The target is immunity protein 21 of a polymorphic toxin system from Streptomyces.

Target sequence: MVRYGDPGAIDWIESGGGPLIVIPEESLSAWRGADGEDWKDYDRACAVDGHVGLIAVGQSHALVLGFDPASTAFLPNPGAFVRWIAADSEEELLDSVEGALASVVWEETVTWDVPGPVVLLDSACPGGGVHEDERLRVEMAAGRYRVQAAEVTPAPRTTLCLVQFVPVT

Starting minibinder sequence: MTLKKYTAIVEVLDKDGNVLDRMVKPLKAYVPDGESSVTVFRRIAVRYDGIKYLFDVEIVIEDVDADEVVVKVRID

Predicted complex (target, then binder):
């Protein structure tokens, strides 16, 4: 069996209930989350209507992972975030990724010029300063990517969202 | 504080309390040093019979050293 991730070794990032966001490490300090009186940054993330959406953060853009709140992990091969929508176990979800990739019909695509490593975190959390939330740093070569996303049900009880980064040079 | 990982067993109940379905979600919680239980608040999405539900739940982790936590949600 080919497995894209190892159960128990995967770091799943969750939110309190809003969207997760993927912010270039160099732009983290510009993200205020839900801090401040107006919650402008968090509200911008919440306004994304789709699996993915780009919003301006500092001198770059960040990728919002929208729709339902879902615990999210990154699999370096196939270069994709996996969002846990429904499954009977972590092992079942991860075992389903190969089949999901083979059957996927991509529903959304954005082009994103990624400046370097990115960080996945709860969009309600400030990017900079002292933080208590767990977040995931993803090593990523600077470059242009086709970011493609879809929800897939590879088995009757297993649903996941894939967000795959494909270099476009 | 220590970040602890749990398997959330989400039980989907009908209005009479019968279990209609079970599903699994990962759950993490920060546990203050010396505490034996902790309560967290989450908004979780559940899919049942082709319908998406959003729940605002209070999850009581009665034993912080357990591997699993039962989370009950009711649809009606």
């Amino acid at each position: 069996m080919v497995r894209y991730g190892d159960p128990g070794a995967i770091d799943w990032i969750e939110s309190g209930g809003g969207p997760l966001i993927v912010i270039p490490e160099e732009s983290l300090s510009a993200w205020r989350g839900a801090d401040g009186e107006d919650w402008k940054d968090y509200d911008r993330a919440c306004a994304v209507d789709g699996h993915v959406g780009l919003i301006a953060v500092g001198q770059s853009h960040a990728l919002v992972l929208g729709f339902d709140p879902a615990s999210t992990a990154f699999l370096p091969n196939p270069g994709a975030f996996v969002r846990w929508i429904a499954a009977d176990s972590e092992e079942e979800l991860l075992d389903s990724v190969e089949g999901a990739l083979a059957s996927v019909v991509w529903e959304e695509t954005v082009t994103w010029d990624v400046p370097g490593p990115v960080v996945l975190l709860d969009s309600a959390c400030p990017g900079g300063g002292v933080h208590e939330d767990e977040r995931l740093r993803v090593e990523m070569a600077a470059g242009r990517y086709r970011v493609q996303a879809a929800e897939v049900t590879p088995a009757p009880r297993t649903t996941l969202c894939l967000v795959q980064f494909v270099p476009v040079t | 504080m220590t970040l602890k990982k749990y398997t959330a067993i989400v039980e989907v109940l009908d209005k009479d309390g019968n279990v209609l379905d079970r599903m699994v979600k990962p759950l993490k919680a920060y546990v203050p040093d010396g505490e034996s239980s902790v309560t967290v608040f989450r908004r979780i999405a559940v899919r049942y019979d082709g319908i998406k539900y959003l729940f605002d739940v209070e999850i009581v982790i009665e034993d912080v050293d357990a591997d699993e936590v039962v989370v009950k949600v009711r649809i009606d």

All structures and binding outcomes here are predictions from modelled complexes, not measurements.

## Design 1: D16->N/K52->R

Binder D16 lay in a loop without lasting target contact, while K52, on strand 4, rested against target D68 in a salt bridge. Given these mutations, the variant was expected to surpass the starting design in binding, and both were kept. N16 stayed unengaged and R52 retained the bridge. Arginine's broad charged tip may suit D68, though neither mutation was tested alone.

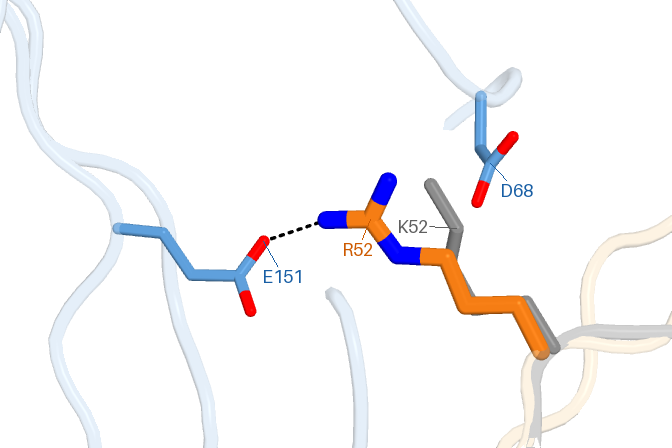
K52->R beside target D68 and E151, with the old side chain gray, the new one orange and target residues blue. Only one of the repeated predictions is pictured each time, with dashes for its possible hydrogen bonds; only those that persist from model to model count as bonds in the text.

## Design 2: L3->R/F41->Y

Binder L3, on strand 1, leaned on target E134, and F41, on strand 3, grazed target G16. The predicted outcome was a less stable complex, so the pair was dropped. R3 added a salt bridge to E134, and Y41 still grazed G16. These contacts did not explain the loss.

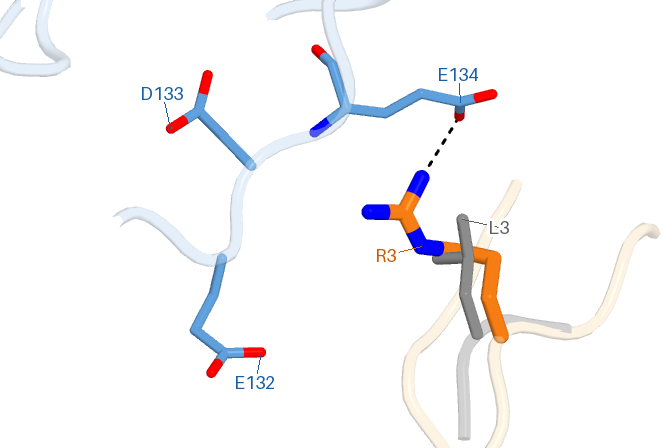
L3->R near target E132, D133 and E134.

## Design 3: V24->I/K28->R

On binder strand 2, V24 made backbone hydrogen bonds to target W84 and A87 and nestled against W84, D88 and S89. K28 bridged target D11 and E134 and hydrogen-bonded to W12 and E14. Predicted binding deteriorated sharply versus the best design so far, and neither mutation was kept. I24 held its backbone bonds but lay against D88 alone, R28 lost D11, and binder R47 lost target D68 and I85. The larger side chains may have shifted the fit.

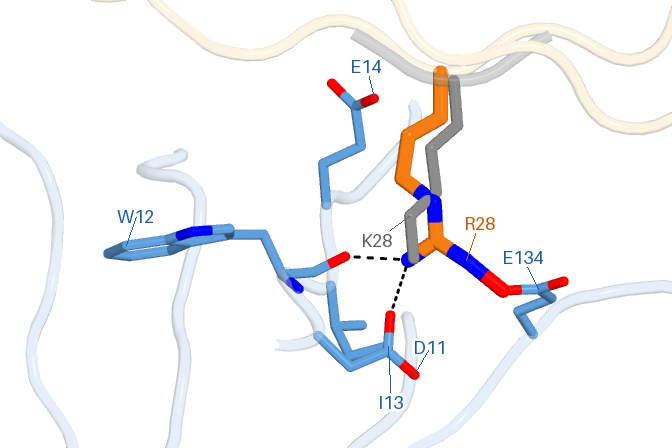
K28->R among target D11, W12, E14 and E134.

## Design 4: L3->P/L54->F

Binder L3 touched target E134, and L54, on strand 4, sat against target P69. In summary, the prediction was a large setback, and the pair was discarded. Both contacts survived, but binder P26 lost target W12. Proline, lacking a backbone NH, may have disturbed strand 1, or phenylalanine may have been too bulky.

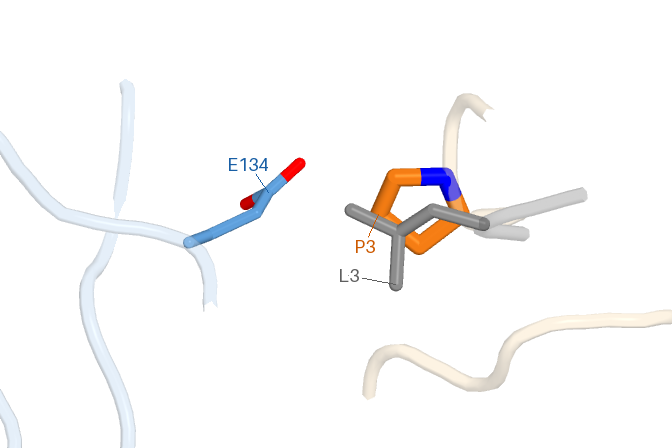
L3->P beside target E134.

## Design 5: K28->R/R47->F

Binder K28 bridged target D11 and E134, while R47, on strand 3, bridged target D68 and E151 and lay along I85. With these mutations, the predicted verdict was severe impairment, and they were rejected. The binder could not be placed reliably. Removing a positive charge from between two acids was a plausible cause, although K28->R had also featured in an earlier large loss.

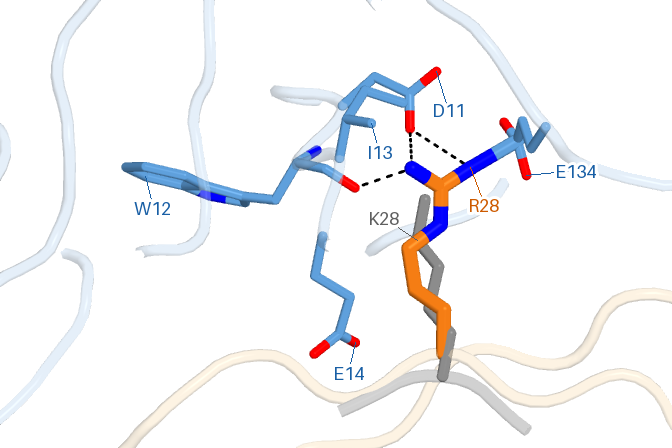
K28->R with target D11, W12, E14 and E134.

## Design 6: A45->G/L54->N

Binder A45, on strand 3, touched target D68 and P69, and L54 also met P69. After the mutations, the binder showed a large predicted loss in affinity, so they were set aside. Its position on the target became uncertain. Both changes removed nonpolar surface, which probably left P69 poorly covered.

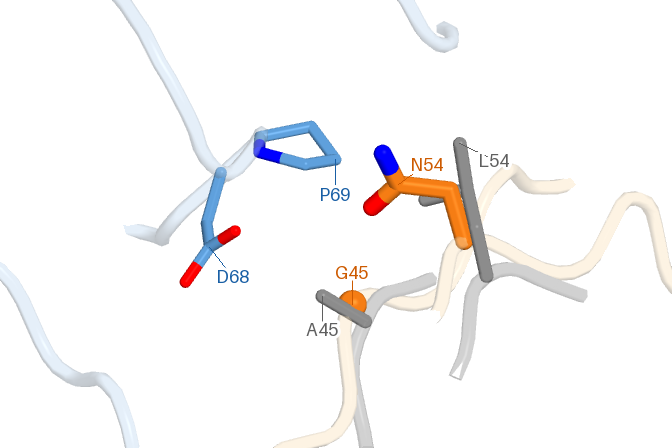
A45->G/L54->N near target D68 and P69.

## Design 7: R42->Y/R47->Y

On strand 3, binder R42 paired with target E14, and R47 with target D68 and E151. This variant was expected to fall far short of the best design so far and was abandoned. No dependable binding arrangement emerged. Tyrosine can donate a hydrogen bond but has no positive charge, so these acids probably lost their partners.

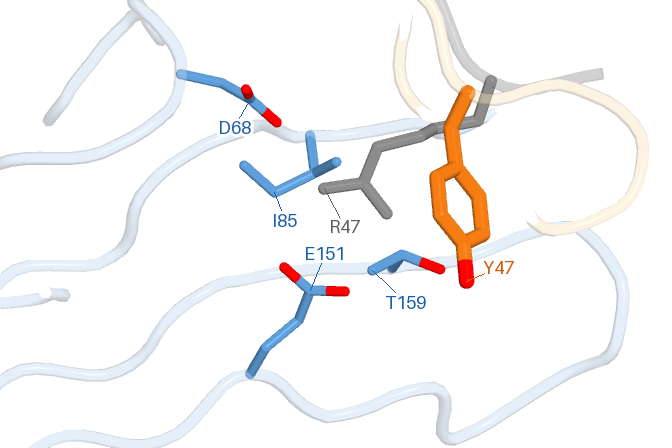
R47->Y with target D68, I85, E151 and T159.

## Design 8: M23->Q/I61->V

Binder M23, on strand 2, brushed target A87, while I61, on strand 4, did not engage the target. The mutations were predicted to stabilize the complex, and this became the best design so far. Q23 brushed both A86 and A87, and V61 remained unengaged. Elsewhere, binder L3 now met target D133, Y30 hydrogen-bonded to target H131 and D133, and K28 no longer bridged target E134. The slight changes at the mutated positions did not explain the gain.

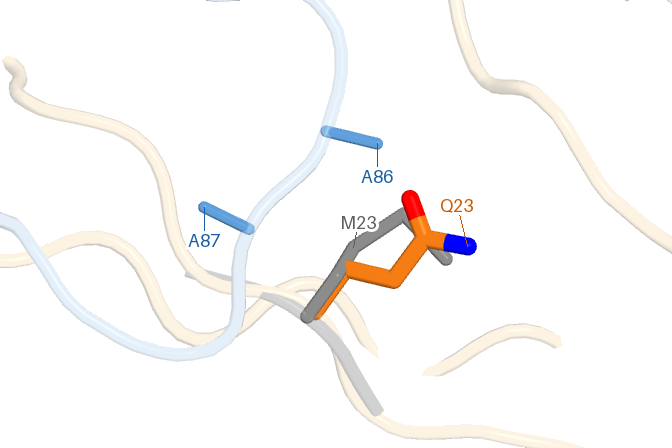
M23->Q beside target A86 and A87.

## Design 9: D21->S/L54->F

Binder D21, on strand 2, formed a salt bridge with target R157, and L54 covered target P69. Modelled binding deteriorated greatly, and the pair was dropped. S21 lost R157, F54 still met P69, and binder K28 gained contact with target E14. The missing charge pair and the bulkier ring could each have contributed.

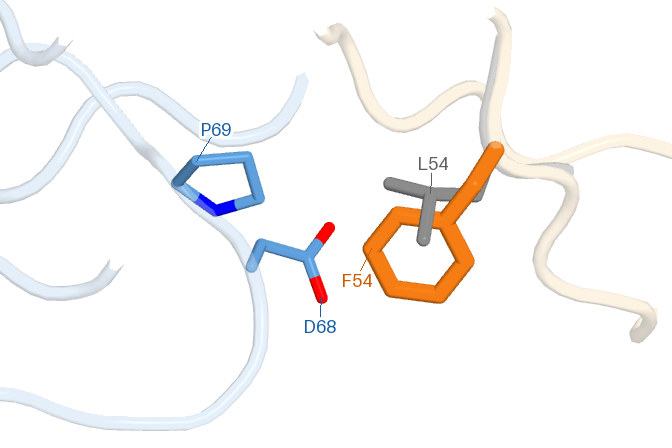
L54->F near target D68 and P69.

## Design 10: D21->A/R43->E

Binder D21 bridged target R157, while R43, on strand 3, made a backbone hydrogen bond with target G16 and lay against G17. The prediction amounted to a setback, and neither mutation was retained. A21 lost the bridge, whereas E43 preserved both contacts. This again suggested a role for D21, though adding negative charge near an acidic target may also have hurt.

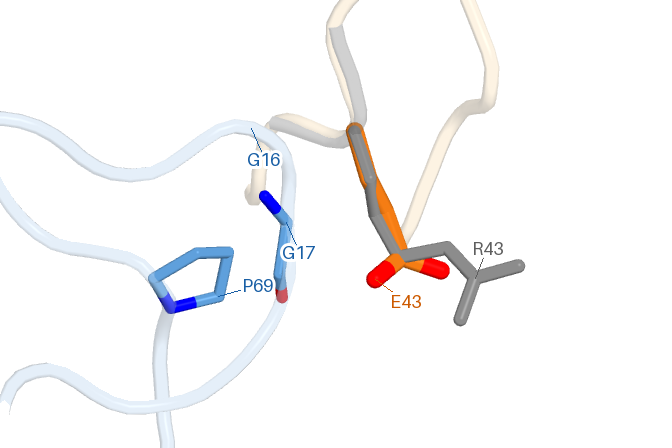
R43->E near target G16, G17 and P69.

## Design 11: K25->L/P26->L

On strand 2, binder K25 hydrogen-bonded to the backbone of target I85, and P26 fitted against target W12, S71 and W84. The computed verdict on binding was heavy impairment, so both were discarded. L25 lost its contact, L26 lost S71, and binder V24 lost target A87 and S89. Leucine's side chain cannot hydrogen-bond, and it may have fitted the tryptophans less well than proline's compact ring.

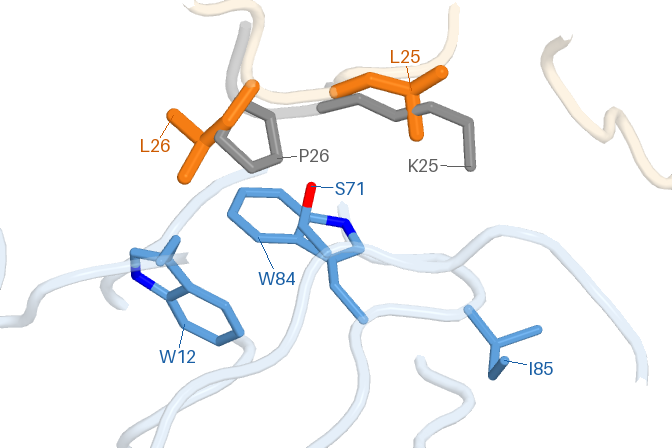
K25->L/P26->L with target W12, S71, W84 and I85.

## Design 12: F41->Q/R47->K

Binder F41 skimmed target G16, and R47 engaged target D68, E151 and I85. After these mutations, predicted affinity fell below that of the best design so far, and they were not kept. Q41 still skimmed G16. K47 held E151, which binder R52 now also bridged, but traded D68 and I85 for target T153 and T159. Lysine's smaller tip seemed unable to span both acids.

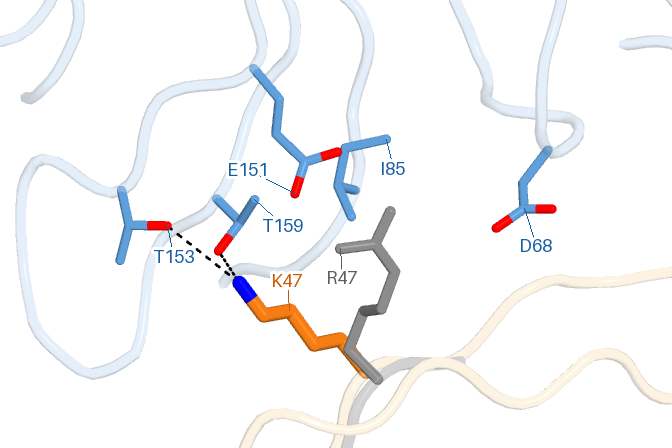
R47->K among target D68, I85, E151, T153 and T159.

## Design 13: L3->Q/L54->I

Binder L3 rested on target D133, and L54 on target P69. The variant was expected to bind far more weakly than the best design so far and was rejected. Q3 moved to target E134, I54 hardly reached P69, and binder V24 lost target S89. Since even leucine's isomer loosened the P69 contact, shape probably mattered at 54, although L3->Q could share the blame.

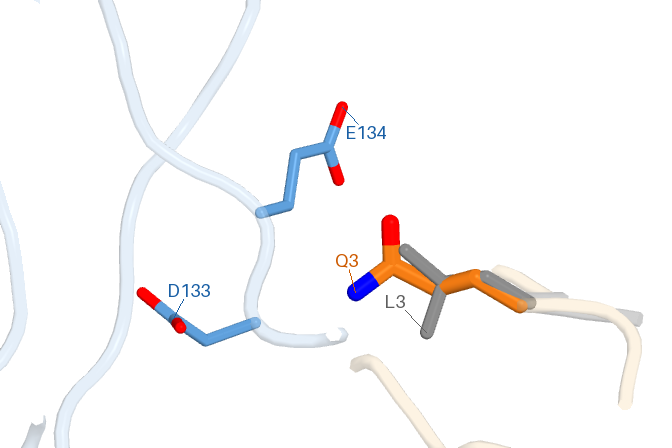
L3->Q near target D133 and E134.

## Design 14: K25->S/L27->V

Binder K25 bonded to the backbone of target I85, and L27, also on strand 2, lightly touched target E14. The pair was predicted to destabilize the complex greatly and was dropped. V27 still brushed E14, but S25 only grazed target W84, and binder V24 lost target A87 and S89. Serine was probably too short to replace lysine.

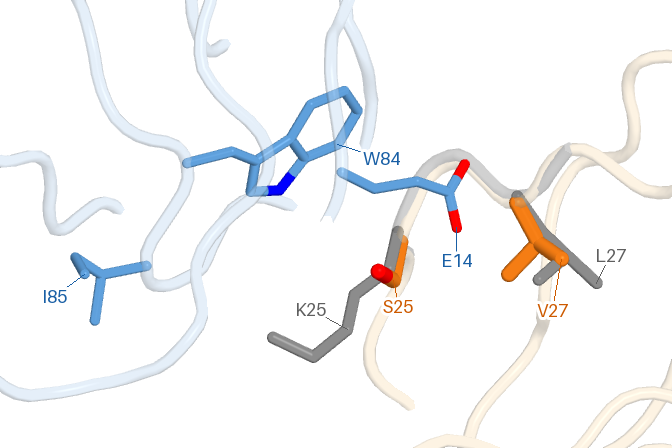
K25->S/L27->V with target E14, W84 and I85.

## Design 15: L27->H/Y30->W

Binder L27 grazed target E14, while Y30, on strand 2, hydrogen-bonded to target H131 and D133 and lay against H131 and E134. Predicted binding deteriorated, so the pair was set aside. H27 pressed closer to E14, but W30 merely brushed E134, and binder V24 lost target A87 and S89. Losing tyrosine's hydrogen bonds may have outweighed the added contact.

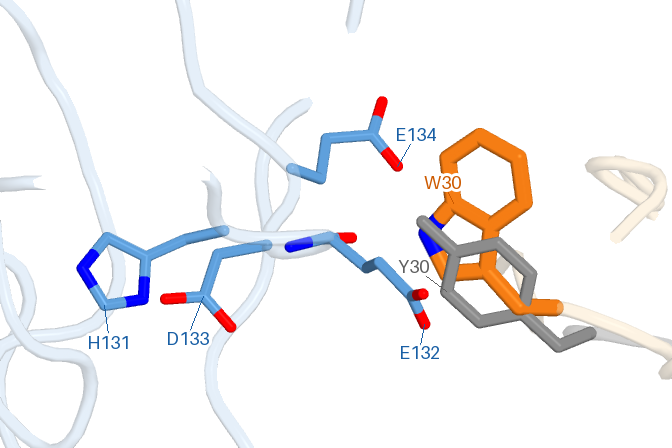
Y30->W beside target H131, D133 and E134.

## Design 16: K25->D/A45->G

Binder K25 reached the backbone of target I85, and A45 touched target D68. The computed result was a major setback, and neither mutation was kept. D25 only skimmed target W84, G45 lost its contact, and binder V24 lost target S89. Aspartate cannot donate lysine's hydrogen bond, and glycine may have left a gap.

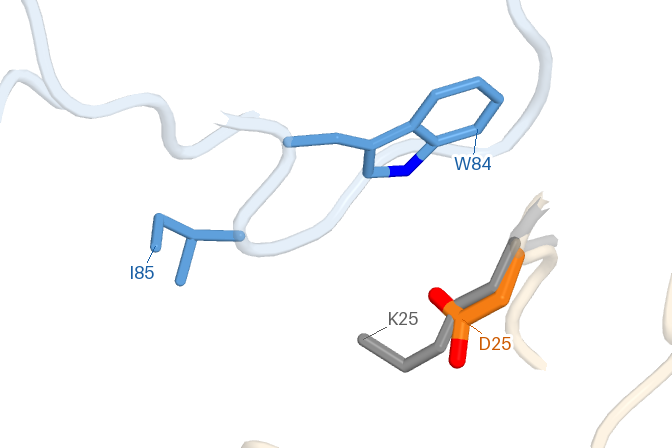
K25->D near target W84 and I85.

## Design 17: P26->L/A45->N

Binder P26 sat against target W12, S71 and W84, and A45 against target D68. The predicted verdict was severe impairment, and the pair was rejected. N45 kept D68 and added a bond to the target I85 backbone. However, L26 again lost S71, binder V24 lost target A87 and S89, and binder K28 lost target D11. Replacing proline may have unsettled strand 2.

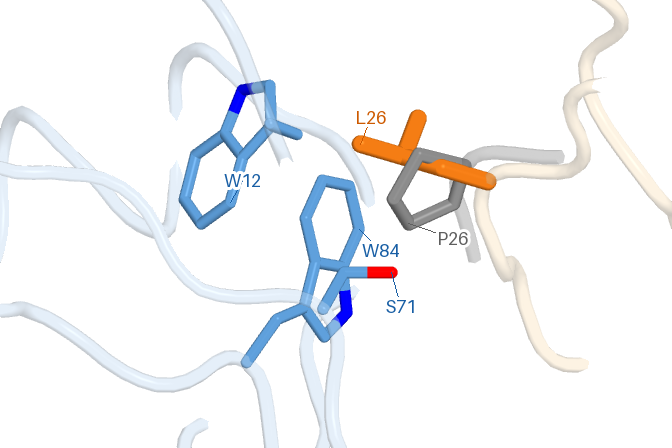
P26->L among target W12, S71 and W84.

## Design 18: Q23->F/V24->T

Binder Q23 brushed target A86 and A87, while V24 bonded to target W84 and A87 and touched D88 and S89. After the mutations, modelled affinity dropped steeply, and both were discarded. The model could not settle on a placement. Threonine's hydroxyl may have been unwelcome against W84, or phenylalanine may have crowded the alanines.

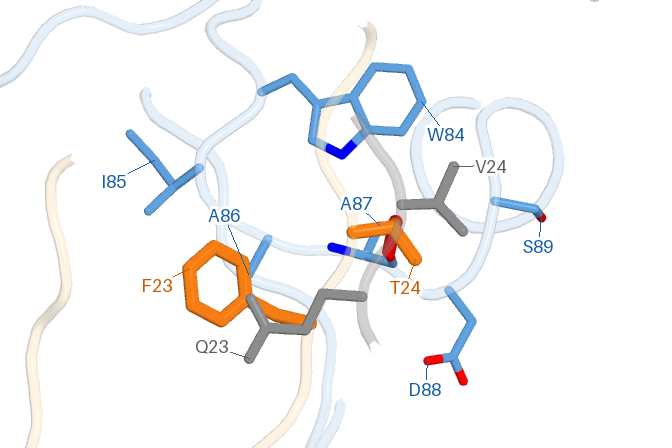
Q23->F/V24->T along target W84, A86, A87, D88 and S89.

## What this target wants

Design 8, carrying D16->N/K52->R/M23->Q/I61->V, was the best overall. It had a confidently modelled interface and was predicted to bind far better than the start.

Final sequence: MTLKKYTAIVEVLDKNGNVLDRQVKPLKAYVPDGESSVTVFRRIAVRYDGIRYLFDVEIVVEDVDADEVVVKVRID

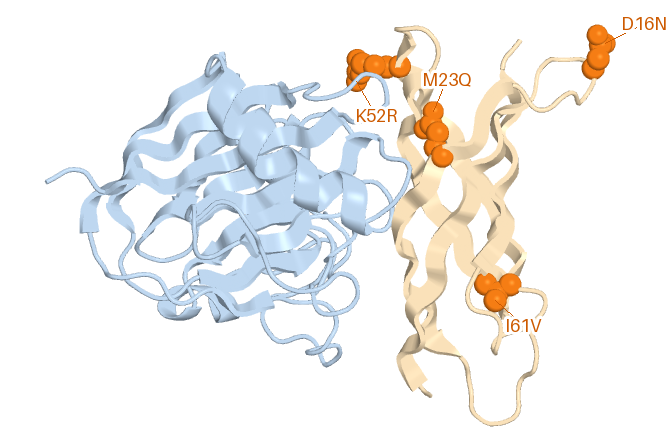
The final complex, with the target pale blue, the binder pale orange and side chains changed from the start as orange spheres.

Because mutations came in pairs, the role of each position remains an inference. The predictions favored a binder whose strand 2 lay along target W84 to A87, with valine at 24, a long hydrogen-bond donor at 25 and proline at 26 against target W12 and W84. They favored complementary charges: binder K28 for target D11, R42 for E14, R47 for D68 and E151, R52 for D68, and D21 for R157. Binder Y30 supplied hydrogen bonds to target H131 and D133, while the nonpolar L3, A45 and L54 suited target D133, D68 and P69, respectively.

The predictions disfavored removing those charges, putting aromatics at 47, or reshaping positions 24 to 26, 45 and 54. Even conservative swaps at the interface often accompanied predicted losses, and an extra salt bridge or hydrogen bond did not guarantee a gain.